# Nanobody mutations at a helical surface of a staphylococcal DUF1798 protein

The target is a DUF1798 domain-containing protein from Staphylococcus, and the sequence used may represent a single domain of it. The site is mostly helical, with nonpolar and aromatic side chains bordered by charged ones.

Target sequence: MTERPFQQLLADISEVESRYIAAREGQQYDFNNDIVPFVGQIDAHLTQTEQATQQFIAQRERIETLLKTLSVSCHDARTSKKQFYDQLKTIKHDIMTIMQ

The binder is a 126-residue nanobody (VHH). Numbering is sequential along each chain and follows no antibody scheme.

Starting sequence: QVQLQESGGGLVQAGGSLRLSCAASGSISSINAMGWYRQAPGKEREFVAGIFDNGFTFYADSVKGRFTISRDNAKNTVYLQMNSLKPEDTAVYYCAVAPDLRLLILGRIREDLNYWGQGTQVTVSS

The two are predicted to dock like this:
Amino acid sequence: MTERPFQQLLADISEVESRYIAAREGQQYDFNNDIVPFVGQIDAHLTQTEQATQQFIAQRERIETLLKTLSVSCHDARTSKKQFYDQLKTIKHDIMTIMQ
Amino acid sequence: QVQLQESGGGLVQAGGSLRLSCAASGSISSINAMGWYRQAPGKEREFVAGIFDNGFTFYADSVKGRFTISRDNAKNTVYLQMNSLKPEDTAVYYCAVAPDLRLLILGRIREDLNYWGQGTQVTVSS
């Protein structure tokens, strides 16, 4: 199994968290220059993980479902802090499970 | 394929309000995000607002605070309440649907499945 696409998702998770922290501190994001390119990058990285392995289907599906949402919602300060961090923790756990 | 039925456009004075609606029918079982794009004359089509089936919403900065998106899941219908309208809101408004909010925001909308509406004109006079 190639781990590089999943290592990339860990970096993406760090950026998702950074964007959420900044949004809650008042950062405004430009839709075309900041949000759309980031969501597209995450989408491309998720596609690469689908090509990397046929195993861990349940974990991969959960990562995909949650990250598709978080890549958008991290730019909105009104996103629930508890829900955001609970979901982020789940994604991190699933990625670490796949990479072990 | 999907059938999208849009309504609610029209002419309104600046500061006024309009409510758009779009009902989806047909092959809709894989559609979990609905929303609106708009295209002003001579400009590219741009994202306005989207809503996911769990109620999560997202807005373009230019409309945040003035527009409210909502949906009735039982009717597979999305609504856009547009308040405090400005002349720069003048555009053809398109209903759009997608498997998820990500695809809706990226504009990856399946024309071969009729995931774009026909459009409704909104005109805001000064």

All structures and effects described here are computed, and no binding was measured. In the starting model, CDR3 lies across target Phe31, Val39, Val72 and the charged residues Asp43 and Lys68, while CDR2 meets Phe31, Ile35, Val72 and Ser73. Each design is compared with the parent sequence, meaning the best one up to that point.

## CDR3 and CDR2 around target Val72

The first design, L104F, replaces a CDR3 leucine that has no consistent contact with the target. The mutation is expected to weaken binding. The variant cannot be placed reliably on the target, and the contacts offer no explanation.

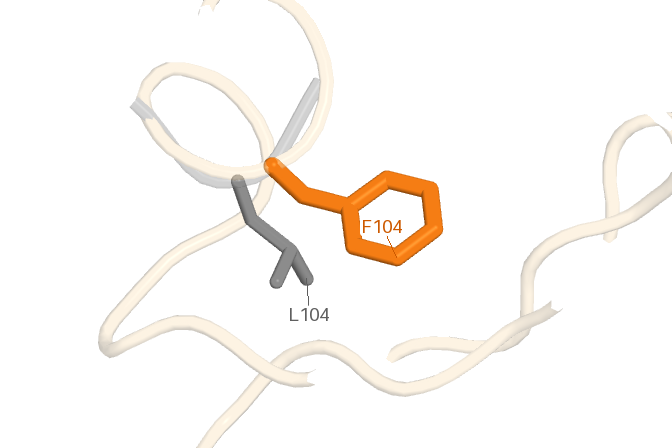
L104F, with no target residue near enough to draw; close-ups show the old side chain in gray, the new one in orange and target residues in blue. These views use one predicted model apiece and draw its polar contacts as dashes; only those that persist from model to model count as bonds in the text.

L101S replaces a CDR3 leucine that rests against target Val72 with a small polar residue. It compromises predicted affinity, and the model settles on no clear binding mode. In this parent, the leucine's contact may help hold the loop in position.

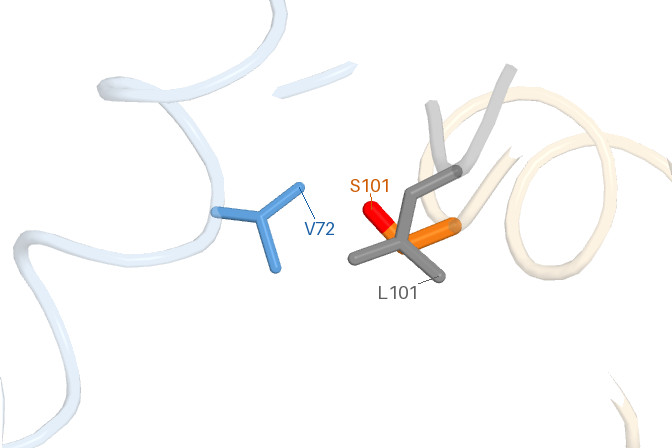
L101S and target Val72.

F52S removes a CDR2 ring that only grazes target Thr69. Its computed effect on binding is unfavorable, and the placement of the nanobody becomes uncertain. So light a contact hardly explains this, although the ring may also support the neighboring loops.

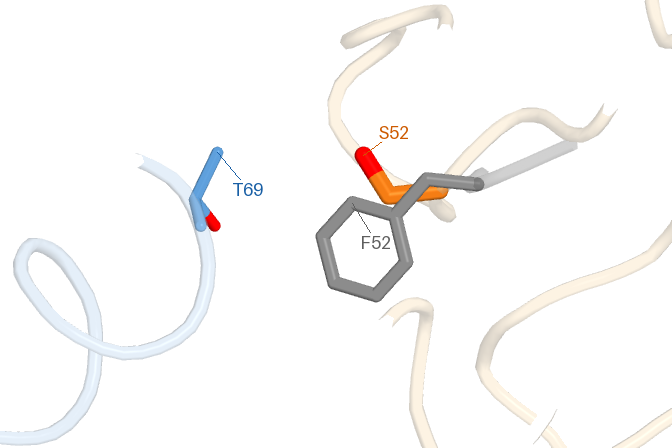
F52S and target Thr69.

I105V shortens a CDR3 side chain that packs against target Phe31 and Val72. In this variant, the modelled interaction is weakened and no dependable complex emerges. Valine keeps the branched shape but has one carbon fewer, and probably fills this nonpolar patch less well.

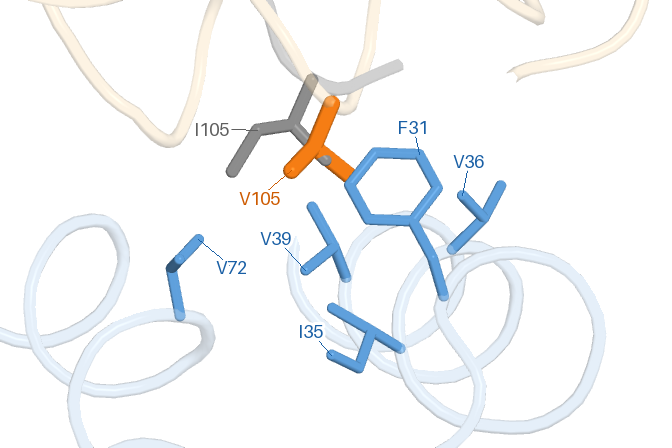
I105V with target Phe31, Ile35, Val36, Val39 and Val72.

## The surface between target Asp43 and Lys68

R102Y replaces a CDR3 arginine that lies against target Val39, Asp43 and Lys68, forming a salt bridge with Asp43 while sitting near the like charge of Lys68. The design is predicted to outperform the parent sequence, and R102Y is carried forward. Tyr102 keeps the packing, extends it to Val72, and hydrogen-bonds to the side chain and backbone of Asp43. A neutral ring probably suits this spot because it covers nonpolar surface without repelling the lysine.

The nanobody also shifts. Binder Phe56 moves from target Ser73 to Arg78, Ile105 reaches Val36, and Phe47 gains a backbone hydrogen bond with Asn32. The salt bridges from binder Asp100 to Lys68 and from Arg108 to Asp43 are lost.

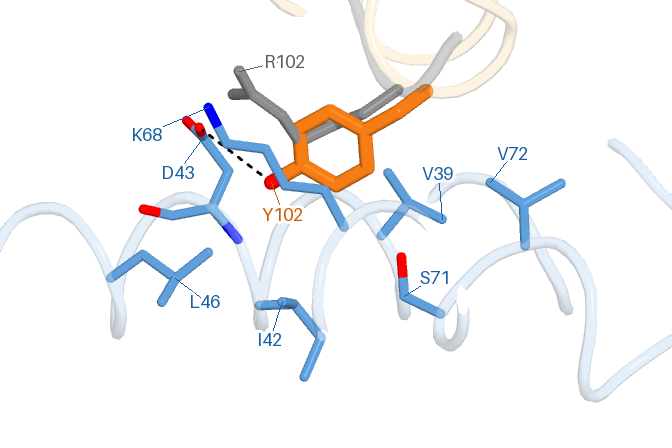
R102Y with target Val39, Asp43, Lys68 and Val72.

Y102W enlarges the ring that now spans target Val39, Asp43, Lys68 and Val72. The model suggests that this weakens binding. Trp102 reaches Ile42 but gives up Val72 and the hydrogen bonds, and binder Phe56 leaves target Asp76 and Arg78. The larger ring system may fit only by displacing the rest of the binder.

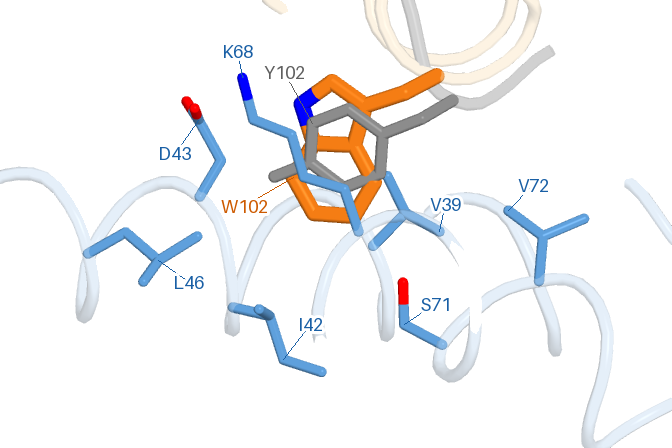
Y102W with target Val39, Ile42, Asp43, Lys68 and Val72.

## The nonpolar patch at target Phe31 and Val39

Y59F removes the hydroxyl from a CDR2 residue that just brushes target Phe31. The mutation spares predicted affinity and is not retained. Phe59 makes the same marginal contact, so the hydroxyl appears to add little, and the loss of binder Phe56 packing on target Asp76 carries no evident cost.

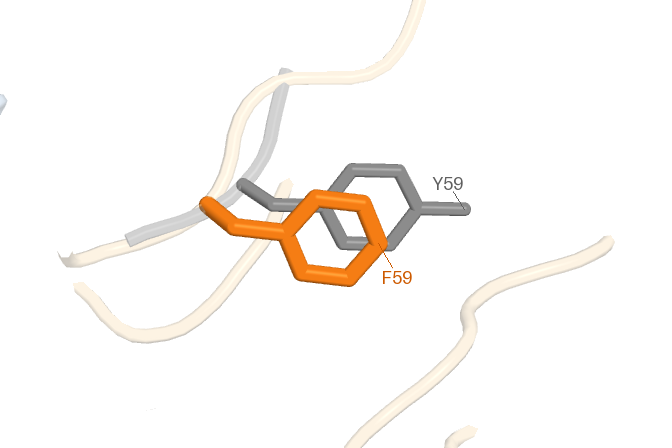
Y59F, with no target residue close enough to be shown.

L106I moves the branch point of a CDR3 side chain that sits on target Val39 and Asp43. Its computed effect on binding is neutral, and the parent keeps leucine. Ile106 covers the same residues, although binder Tyr102 loses its hydrogen bond to the Asp43 backbone. Either aliphatic shape seems adequate here.

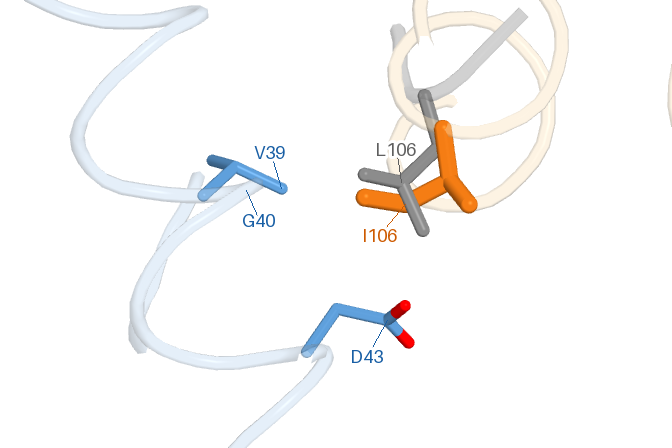
L106I with target Val39, Gly40 and Asp43.

I105M alters the CDR3 residue now nestled among target Phe31, Val36, Val39 and Val72. The predicted interaction is greatly weakened, and the model finds no reliable arrangement for the complex. Methionine is hydrophobic but unbranched and flexible. Together with the valine result, this suggests that the patch selects for both the size and shape of isoleucine.

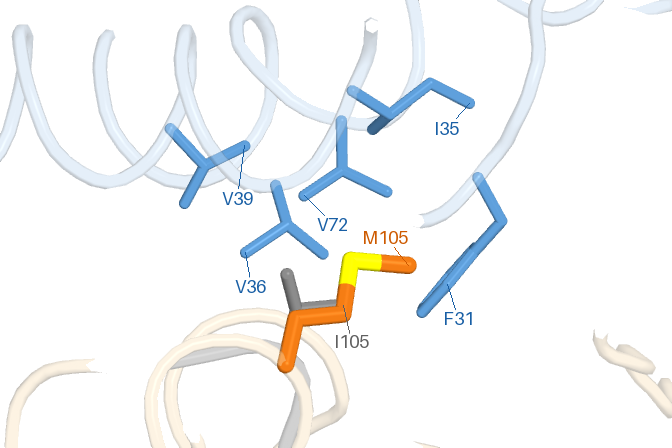
I105M with target Phe31, Ile35, Val36, Val39 and Val72.

## CDR3 positions 104, 101 and 102

L104F is next applied to the Tyr102 parent, where Leu104 still has no persistent target contact. This design outperforms the parent sequence in the model and replaces it. Phe104 lightly touches target Phe31, while the backbone hydrogen bond between binder Phe47 and target Asn32 disappears. The new contact alone explains little, but the shift that came with Tyr102 may have given the ring a place it lacked in the starting design.

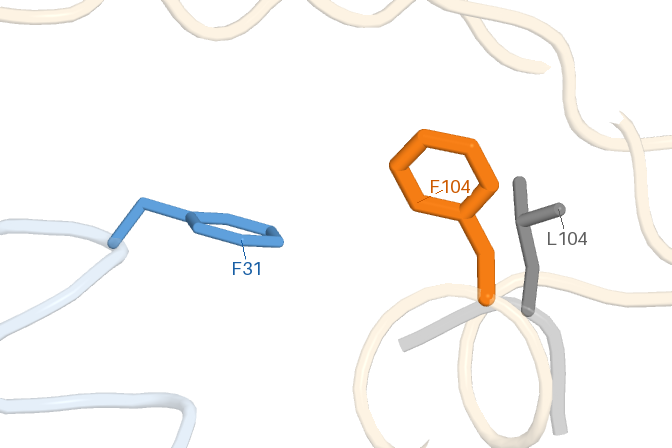
L104F and target Phe31.

L101S is then made in the parent containing Tyr102 and Phe104, again removing a leucine that lies against target Val72. It is expected to strengthen binding greatly and is carried forward. Ser101 hardly contacts Val72, but binder Phe52 now packs there, Asn54 forms a backbone hydrogen bond with target Arg78, and Phe56 moves from Arg78 to His75. Binder Ile109 leaves Val36.

The smaller residue probably lets CDR2 settle against the target. The same mutation was unfavorable in the starting design, so that room may be useful only once positions 102 and 104 hold CDR3 in place.

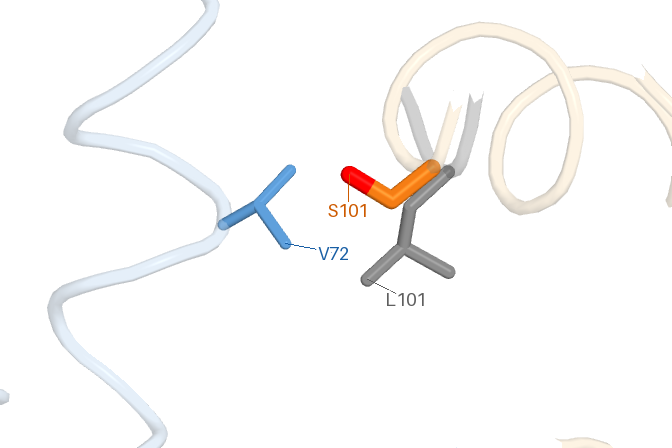
L101S and target Val72.

S101W puts a bulky ring in place of the serine that skims target Val72. It severely compromises predicted affinity. Trp101 packs on Val72, but the backbone hydrogen bond between binder Asn54 and target Arg78 is lost. Bulk here plausibly disturbs the seating of CDR2 by more than the added contact repays.

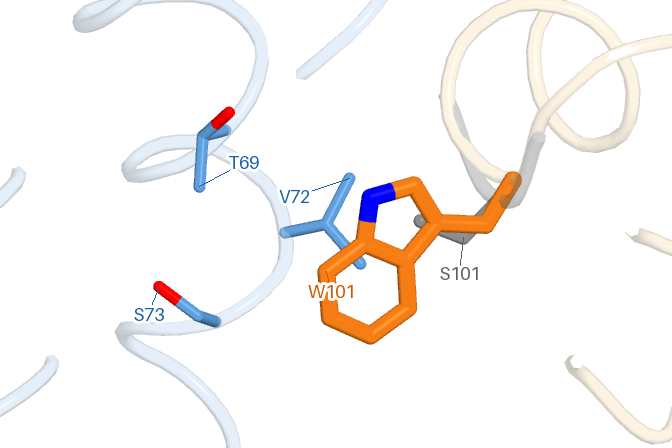
S101W with target Thr69, Val72 and Ser73.

Y102F removes the hydroxyl from the tyrosine that hydrogen-bonds to target Asp43 and packs between Val39, Lys68 and Val72. The computed effect on binding is negligible, and tyrosine stays. Phe102 loses the hydrogen bonds but keeps the packing and adds Ile42, while binder Ser101 moves closer to Val72. The ring therefore seems to supply most of the benefit.

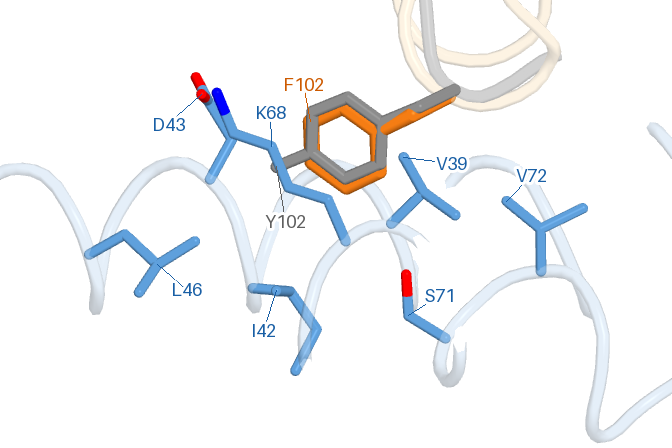
Y102F with target Val39, Ile42, Asp43, Lys68 and Val72.

F104G deletes a side chain that, in the current parent, packs against target Phe31. The modelled interaction is much weakened, leaving no well-defined complex. Glycine removes the aromatic contact and adds backbone flexibility, and either could unsettle CDR3.

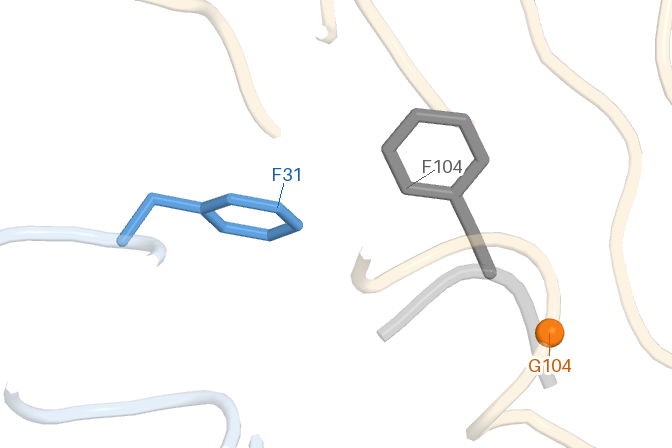
F104G and target Phe31.

Y102Q exchanges the ring spanning target Val39, Asp43, Lys68 and Val72 for a flexible amide. The design is predicted to fall far short of the parent sequence. Gln102 packs only on Lys68, and binder Asn54 and Arg110 lose their respective links to target Arg78 and Asp43. Binder Ser101 and Ile109 gain packing on Val72 and Val36, but this does not compensate. Hydrogen-bonding capacity apparently cannot replace the ring's surface.

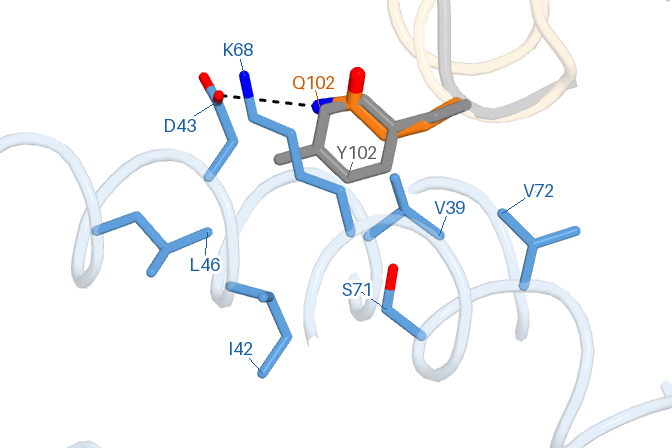
Y102Q with target Val39, Asp43, Lys68 and Val72.

## Charged side chains near target Phe31 and Asp43

F58D introduces an acid in place of a CDR2 ring that lies on target Phe31 and Ile35. The expectation is that it weakens binding. Asp58 makes only glancing contact with Tyr29, Phe31 and Ile35. Binder Phe52 loses Val72 and Asn54 loses its bond with Arg78, although Ile109 regains Val36. A short, charged side chain is probably a poor match for this nonpolar surface, loosening CDR2 as a whole.

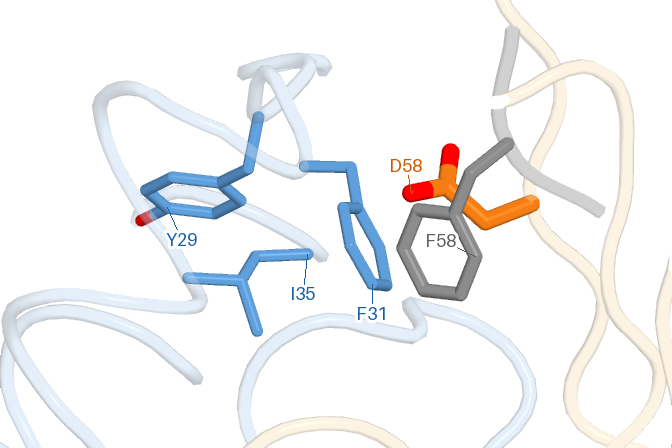
F58D with target Tyr29, Phe31 and Ile35.

R110Y replaces a CDR3 arginine that forms a salt bridge with target Asp43. The mutation leaves predicted affinity about the same and is not kept. Tyr110 finds no lasting contact, while binder Ile109 packs on target Val36. The salt bridge may be worth little, as is common for ion pairs exposed to water.

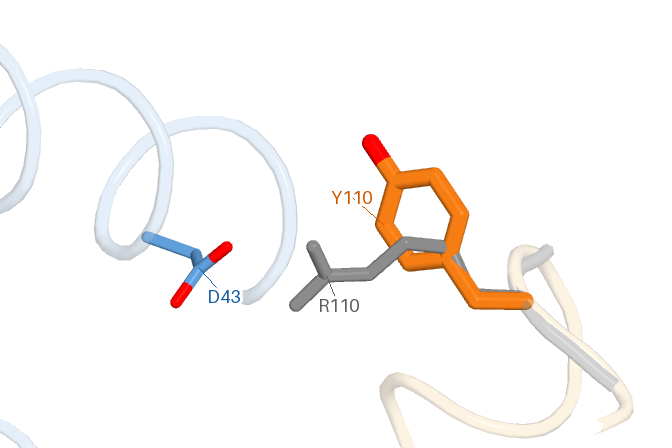
R110Y and target Asp43.

Y102R restores the original arginine in place of the tyrosine that contacts target Val39, Asp43, Lys68 and Val72. Its computed effect on binding is strongly unfavorable. Arg102 forms a salt bridge with Asp43 but packs only on Lys68, whose positive charge it shares. The ion pair seems unable to offset that repulsion and the lost cover over both valines.

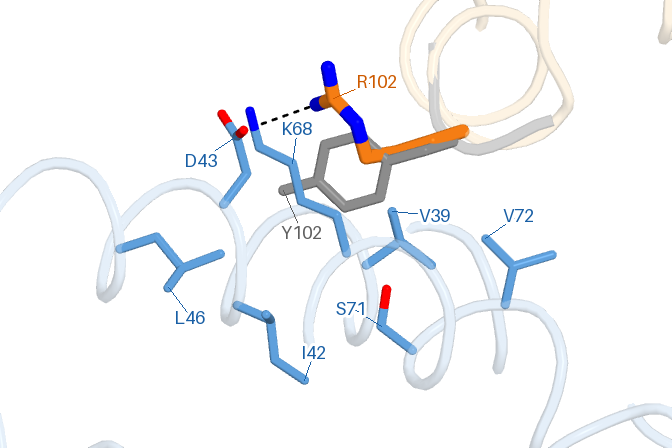
Y102R with target Val39, Asp43, Lys68 and Val72.

## Side-chain preferences across the site

The best design is L101S+R102Y+L104F. It is predicted to bind far better than the starting nanobody, and its interface is modelled with confidence.

Final sequence: QVQLQESGGGLVQAGGSLRLSCAASGSISSINAMGWYRQAPGKEREFVAGIFDNGFTFYADSVKGRFTISRDNAKNTVYLQMNSLKPEDTAVYYCAVAPDSYLFILGRIREDLNYWGQGTQVTVSS

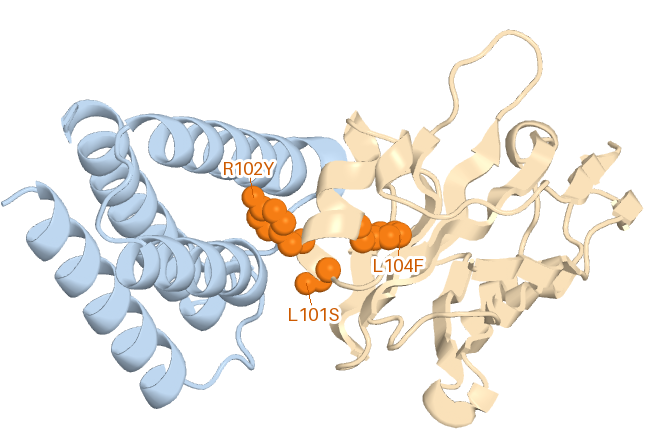
The final complex, with the target in pale blue, the binder in pale orange and side chains that differ from the start as orange spheres.

The predictions favor close nonpolar packing over target Phe31, Ile35, Val36, Val39 and Val72. In the binder, this means isoleucine at 105, phenylalanine at 52 and 58, and leucine or isoleucine at 106. Position 102, between target Asp43 and Lys68, prefers tyrosine or phenylalanine. With Tyr102 present, phenylalanine is favored at 104, and with both rings present, a small serine is favored at 101. Neither of these last two mutations helps the starting design alone.

The hydroxyls of binder Tyr59 and Tyr102 and the Arg110 salt bridge each appear dispensable. In the developed interface, the predictions argue against arginine, glutamine or tryptophan at 102, bulk at 101, glycine at 104 and an acid at 58. Even conservative replacements of Ile105 are disfavored in the parents where they were tried.